Q: The target is the Mlr2375 protein from the Rhizobium/Agrobacterium group: MEQRAVDQLKTIARINRSYPDFQMSSSERLERWAEILELNPDRSLSTFRETEYQPDEIRAAMRGDGTAIAVAFGDPVLRAAGMRDDTYGEARRFFELSDRQIHKLVCFCHFGAHVSASTVAHQVRSIATRRSSGPLAYLASFFRR

The starting design is a 63-residue minibinder: MISEEEFYFMLRVLRYLRRKYRNRELDAEEFKIFAGIDYLFWRLYREQGMFEEYRELLRDIYA

This is the structural model for those sequences.
Amino acid sequence: MEQRAVDQLKTIARINRSYPDFQMSSSERLERWAEILELNPDRSLSTFRETEYQPDEIRAAMRGDGTAIAVAFGDPVLRAAGMRDDTYGEARRFFELSDRQIHKLVCFCHFGAHVSASTVAHQVRSIATRRSSGPLAYLASFFRR
Amino acid sequence: MISEEEFYFMLRVLRYLRRKYRNRELDAEEFKIFAGIDYLFWRLYREQGMFEEYRELLRDIYA
Repeated sequence: MEQRAVDQLKTIARINRSYPDFQMSSSERLERWAEILELNPDRSLSTFRETEYQPDEIRAAMRGDGTAIAVAFGDPVLRAAGMRDDTYGEARRFFELSDRQIHKLVCFCHFGAHVSASTVAHQVRSIATRRSSGPLAYLASFFRR
Repeated sequence: MISEEEFYFMLRVLRYLRRKYRNRELDAEEFKIFAGIDYLFWRLYREQGMFEEYRELLRDIYA
């Protein structure tokens, strides 16, 4: 039954030119990451250790197993949008994060060995909000206060 | 706006593809359909401010 429905959807998508649009902005990518983290808000996540001691190439290749980065890579929507793996470097590239931003999201020196998913989600959303608002919207919010 | 019938149809497909995804049985087209339906639901709920309701839906599907 369900496989027939999937086969119908494949046929319809081919006739109608395309599948759903996955043109996700960096702000929307971050919003999605925060959303997925909040599926299990109390989940204890690992952090990256000793990132500041690594050469750039080694740091970029560091695997994010058990971290908030692994949560993002486990999401089919983020993967369909182009997230290629769960490495430190890929998360930096895919979410368009500065070295300072990613360090504060996932590293040991900021959180210690573990951090809750909700804590990371809150910080991810803060970055996303600043990007989606633009400079004019940001200034407007300042004057409303 | 999607109809109630379309919503429940896509929900059934999402549940089915989630099981196939877990078993590593999705082909590339099915993966895009799976991700696309999830993305559509996320956007529909988000547009209405129903973030917790979306999370409840996913927890139920992904249980």

How does it sit?

A: All structures and binding effects here are computed, not observed. Binder helix 1 lies against the target's N-terminal helix. Helix 2 spans target K10, F22, E28 and P76, while helix 3 meets target E35, E38 and L39. Throughout, replacements are in the binder, and the residues it contacts are the target's.

Q: F9 in helix 1 touches A5 and L9; I33 in helix 2 touches L9 and K10. How does F9S+I33Y bind compared with the start?

A: More weakly, by prediction. Y33 adds A13, but S9 loses its contacts, probably being too small to cover that nonpolar patch.

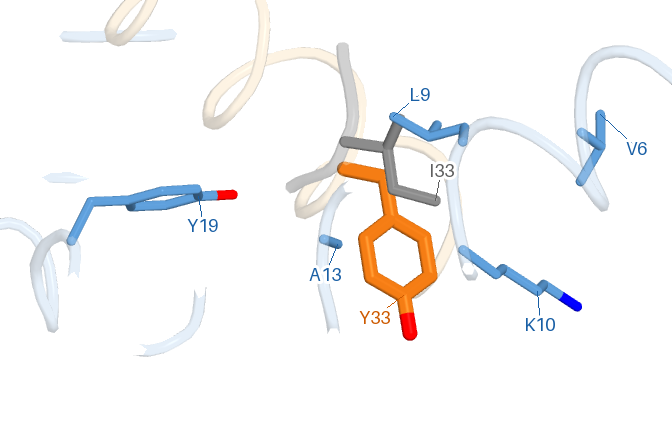
I33Y with target L9, K10 and A13; old side chains are gray, new ones orange and target residues blue. In every panel, a dashed line is a polar contact in that particular model; the text follows the consensus of the predictions, so the two can differ.

Q: W42 in helix 2 rests against M24, E28, E31 and R32; Y54 in helix 3 hydrogen-bonds to R32. Would W42D+Y54F strengthen the grip?

A: No, predicted binding weakens greatly, with no reliable placement. Aspartate may repel the target's glutamates, and phenylalanine lacks the bonding hydroxyl.

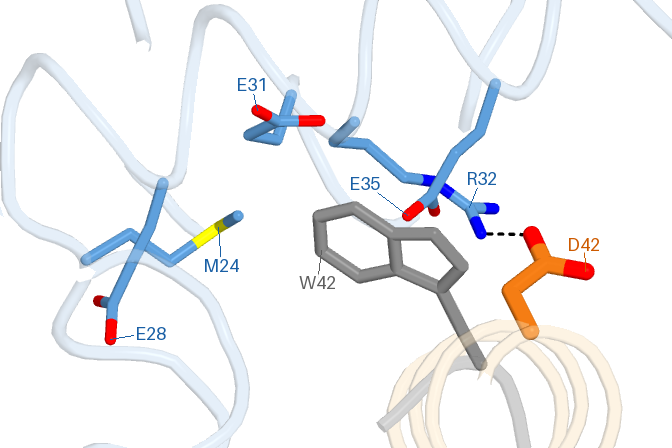
W42D with target M24, E28, E31 and R32.

Q: E29 in helix 2 pairs with R14 and hydrogen-bonds to Y19, while I33 covers L9 and K10. Would E29Q+I33Y lose grip?

A: Yes, its modelled grip loosens. The binder shifts, Y33 meets A13 instead, and Q29 has no stable partner. Lost charge and added bulk could both contribute.

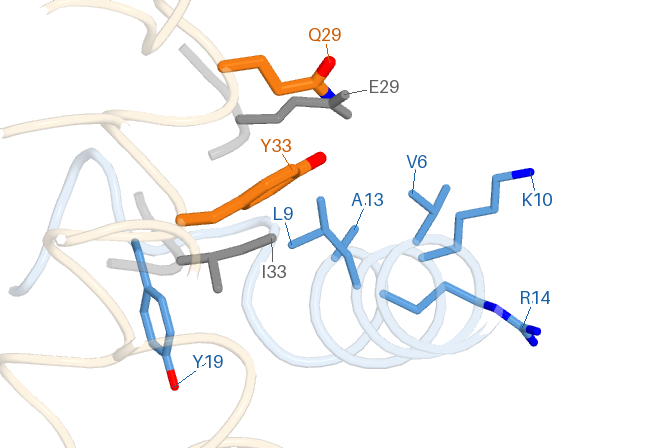
E29Q and I33Y with target K10, A13, R14 and Y19.

Q: I37 has no regular partner, R46 in helix 2 pairs with E28 and E31, and R55 in helix 3 with E35 and E38. True or false: I37V+R46Y+Y54F+R55E changes binding very little.

A: False; predicted binding deteriorates sharply, leaving the pose uncertain. Removing two positive charges and adding a negative one probably suits this acidic helix poorly.

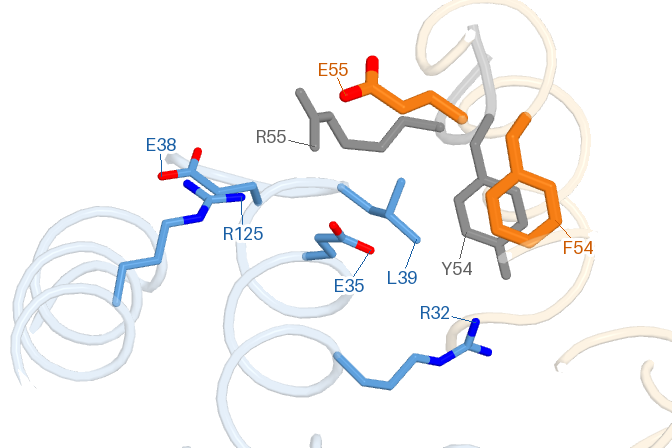
R55E and Y54F with target R32, E35 and E38.

Q: Loop residue D27 pairs with K10, and A35 in helix 2 nestles against F22 and P76. Would D27Y+A35V outcompete the running best?

A: No, it is expected to lose badly, and no dependable pose emerges. Tyrosine cannot keep the salt bridge, and valine may crowd alanine's niche.

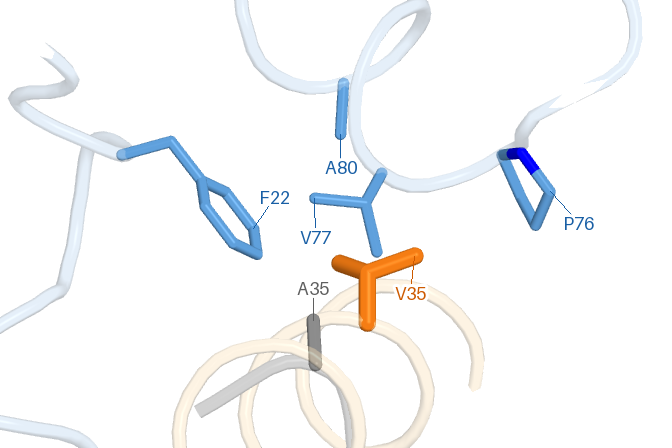
A35V with target F22 and P76.

Q: In helix 2, beside the unengaged I37, D38 pairs with R32 and touches V77, near the target's like-charged D75. How does I37A+D38V compare?

A: It is predicted to bind far more weakly. V38 keeps only V77, A37 grazes L9, and binder Y16 and K20 lose hydrogen bonds to Q3, suggesting that helix 1 sits differently.

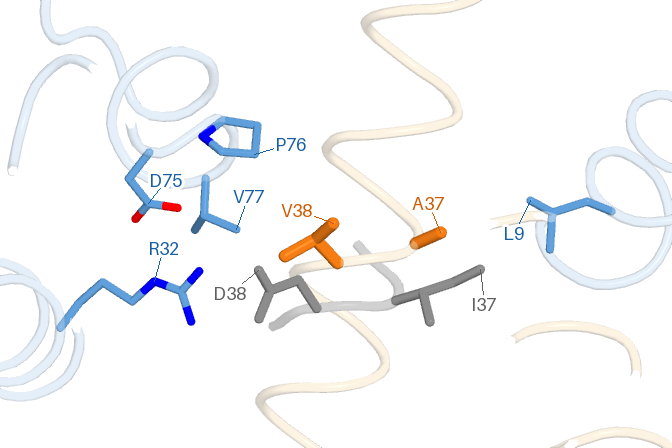
D38V and I37A with target L9, R32 and V77.

Q: K32 in helix 2 leans on Y19, and R46 bridges E28 and E31. Would K32A+R46K strengthen the grip?

A: No, the computed grip weakens. A32 hardly reaches Y19, and K46 holds only E31. Arginine's broader tip may serve two glutamates better.

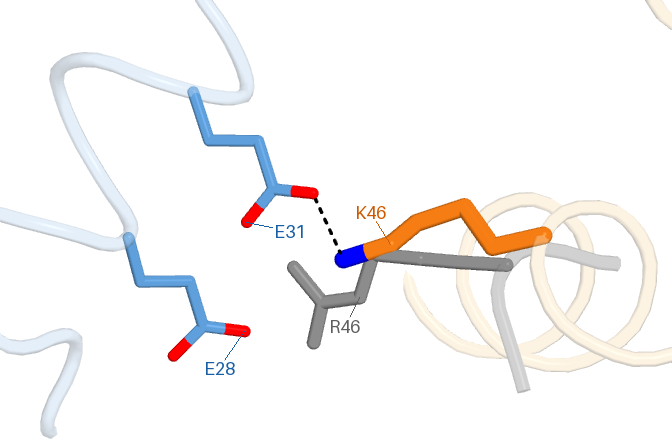
R46K with target E28 and E31.

Q: In helix 2, E30 bonds to Q3 and K10, while Y39 and W42 share M24 and E28. L58 in helix 3 touches L39. Would E30D+Y39F+W42L+L58M lose grip?

A: Yes, severely in the prediction, which cannot place it reliably. Losing Y39's hydrogen bond to E28 and tryptophan's broad surface might matter, but neither is isolated.

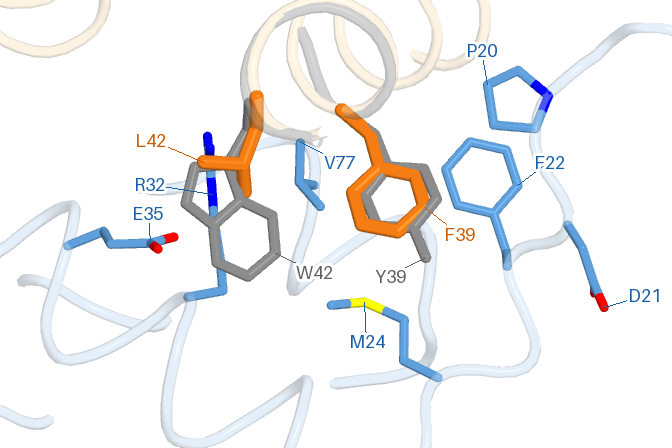
Y39F and W42L with target F22, M24, R32 and V77.

Q: Loop residue R24 and helix 2's A28 lack regular partners; D38 and Y54 both engage R32. True or false: R24G+A28P+D38S+Y54W changes little.

A: False; modelled binding deteriorates. S38 only brushes the target, W54 disengages, and binder E29 loses its bonds to R14 and Y19, perhaps disturbed by the neighbouring proline.

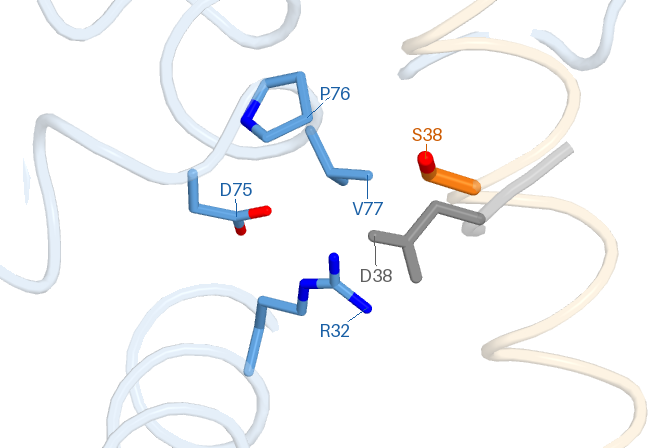
D38S with target R32, P76 and V77.

Q: F9 and V13 in helix 1 touch L9, E29 holds R14 and Y19, and Y54 holds R32. Would F9R+V13I+E29D+Y54R outcompete the running best?

A: No, a large loss is predicted. I13 meets A5, but neither arginine engages. D29 retains only K10, apparently too short for its other partners.

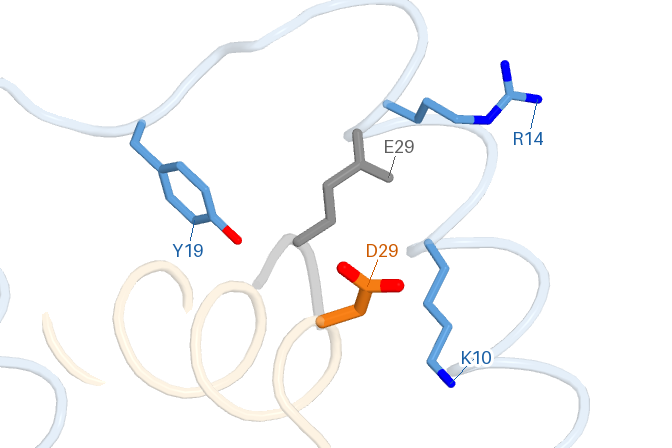
E29D with target K10, R14 and Y19.

Q: D38 and Y54 contact R32, while R55 and L58 contact L39. How does D38W+Y54L+R55K+L58I bind?

A: Far more weakly, by prediction, and without a settled pose. Tryptophan may overfill position 38, though the four effects cannot be separated.

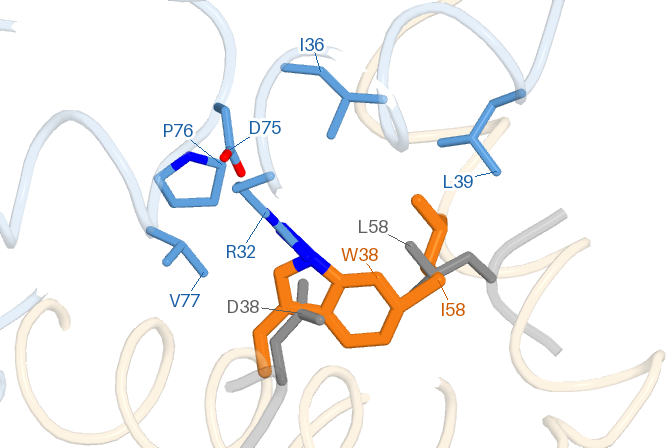
D38W and L58I with target R32, L39 and V77.

Q: E29 pairs with R14, A35 touches F22, and W42 and Y54 meet R32. Would E29L+A35F+W42R+Y54N strengthen the grip?

A: No, the predicted grip is much weaker and the placement doubtful. Losing a salt bridge and two aromatic rings while enlarging alanine probably disrupts several patches.

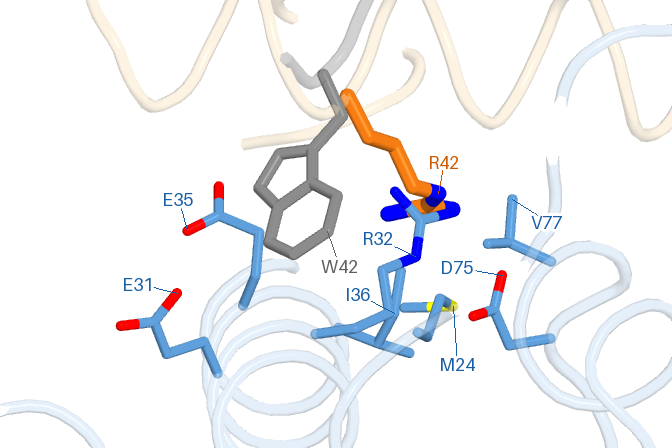
W42R, overlaid on the earlier pose, with target M24, E31 and R32.

Q: F9 touches A5, E29 pairs with R14, A35 meets P76, and D38 pairs with R32. Would F9N+E29K+A35V+D38T lose grip?

A: Yes, its computed grip loosens greatly, with no trustworthy arrangement. Among possible causes, K29 would bring positive charge toward target K10 and R14.

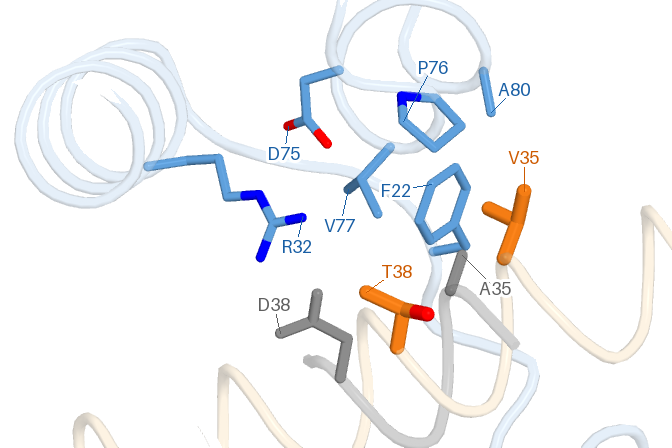
A35V and D38T with target F22, R32 and P76.

Q: E30 reaches Q3, V6 and K10, and F34 in helix 2 rests on P76. True or false: E30D+F34W changes little.

A: False; predicted binding declines. W34 still meets P76, but D30 keeps only the K10 salt bridge, suggesting that glutamate's length helps. Binder Y21 also loses its bond to R79.

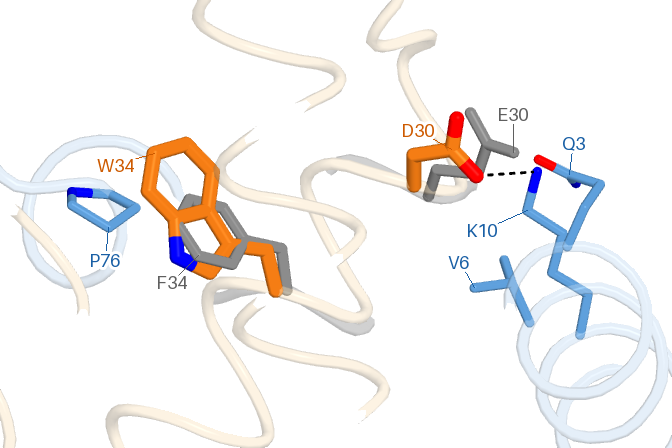
E30D and F34W with target Q3, V6, K10 and P76.

Q: L17 in helix 1 touches V6, and R55 pairs with E35 and E38. Would L17I+R55Y outcompete the running best?

A: No, it is expected to lose heavily. I17 keeps V6, and Y55 bonds to the backbone of E38 and L39, probably poor compensation for the salt bridges.

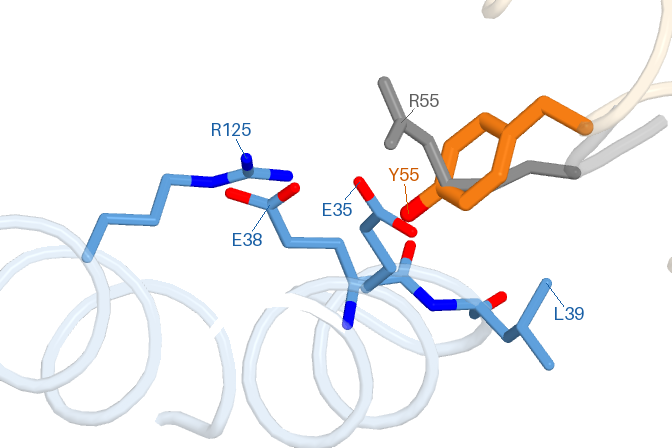
R55Y with target E35, E38 and L39.

Q: R18 in helix 1 has no lasting contact, and L58 touches L39. How does R18Q+L58I compare?

A: It is predicted to bind more tightly, and replaces the start as the running best. Q18 stays unengaged, I58 keeps L39, and binder Y62 gains I36, while some helix 2 contacts lapse. These changes do not clearly explain the gain.

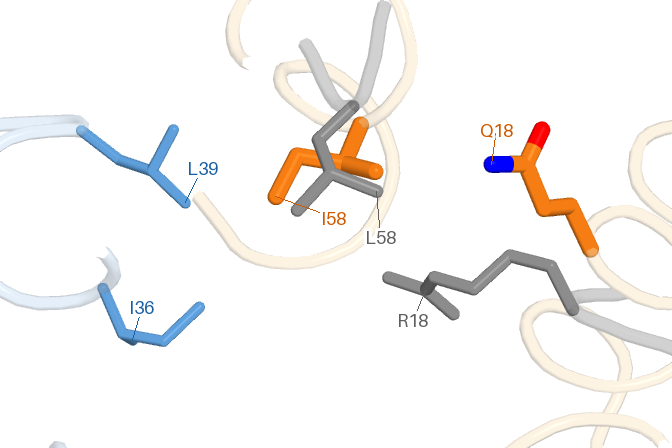
L58I and R18Q with target I36 and L39.

Q: V13 now only skims A5, V6 and L9, while Y62 in helix 3 touches I36, L39 and P76. Would V13I+Y62E strengthen the grip?

A: Yes, modelled binding strengthens, and both replacements carry forward. E62 disengages, but I13 settles against E2 and V6, and binder A35 and R46 regain contacts. Isoleucine's extra carbon may improve the fit, although its share is unknown.

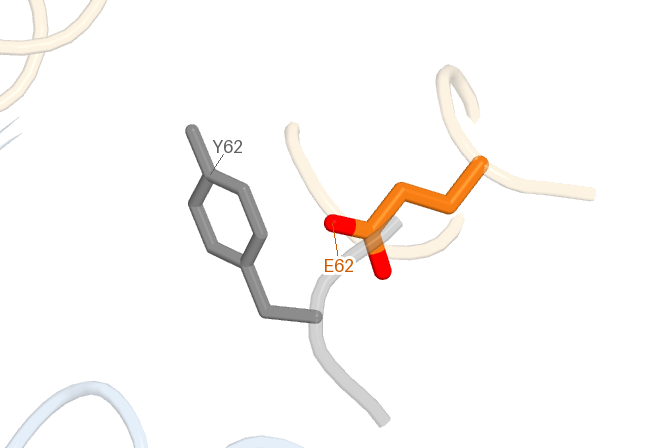
Y62E, with the old binder overlaid on the new pose and no target residue near enough to draw.

Q: K20 in helix 1 bonds to Q3, F34 touches P76, D38 pairs with R32, and D60 in helix 3 is unengaged. Would K20R+F34N+D38S+D60E lose grip?

A: No, its predicted grip tightens, and all four are kept. R20 retains Q3, N34 and S38 make only glancing contacts, and E60 remains free. Removing negative charge near target D75 might help, but D38S also appeared in a losing variant, so any benefit may depend on context.

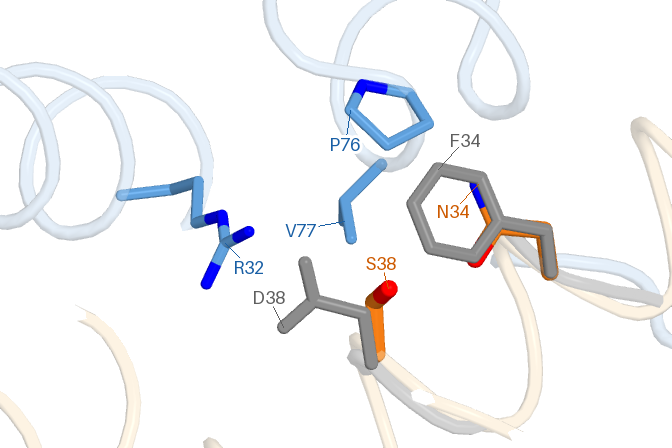
D38S and F34N with target R32, P76 and V77.

Q: In helix 1, R12 pairs with E2, Y16 covers E2, Q3 and V6, and L17 touches V6. R43 in helix 2 grazes E28. Would R12N+Y16N+L17I+R43Y outcompete the running best?

A: No, it is predicted to lose by far, with its position unresolved. The asparagines probably cannot replace the charge and ring that hold helix 1 against the target.

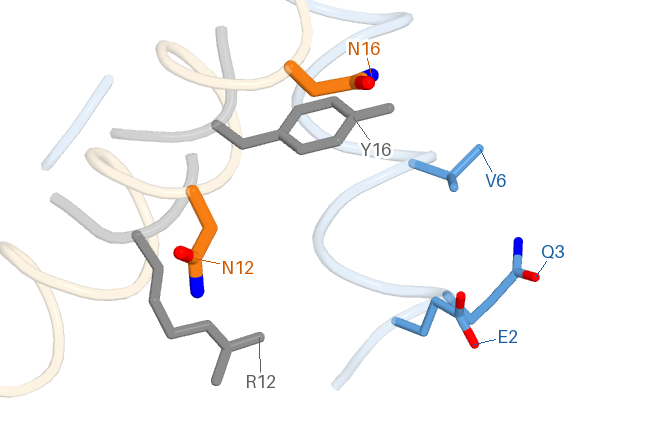
Y16N and R12N with target E2, Q3 and V6.

Q: Which design is best overall?

A: The one carrying V13I+R18Q+K20R+F34N+D38S+L58I+D60E+Y62E, with a confidently modelled interface and far better predicted binding than the start: MISEEEFYFMLRILRYLQRRYRNRELDAEEFKINAGISYLFWRLYREQGMFEEYRELIREIEA

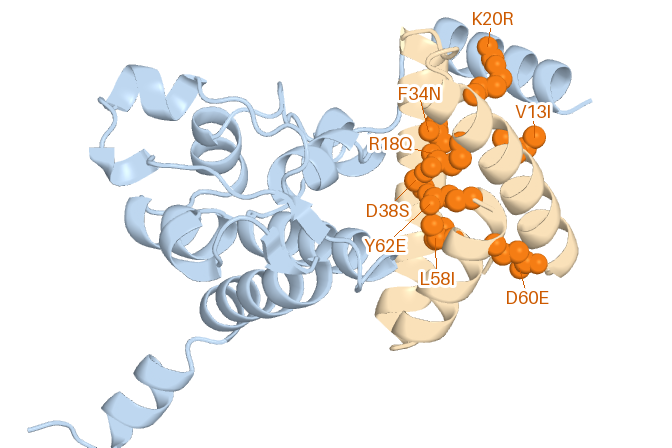
The final complex, with the target pale blue, the binder pale orange and changed side chains as orange spheres.

Q: What does this target want from a binder?

A: The predictions favor nonpolar contacts from binder F9, I13, L17 and I33 along the target's first helix, a small A35 against F22 and P76, and I58 against L39. They also favor aromatic rings at binder Y16, Y39, W42 and Y54, with the tyrosines supplying hydrogen bonds.

Around these, they favor matching charges: acidic binder D27, E29 and E30 facing the target's K10 and R14 patch, and binder R12, R46 and R55 facing its glutamates. Binder positions 34 and 38 can be small and polar.

They disfavor shortening E29 or E30, enlarging A35, replacing W42 or removing R55's charge. Every variant combines replacements, so each single-position preference remains an inference.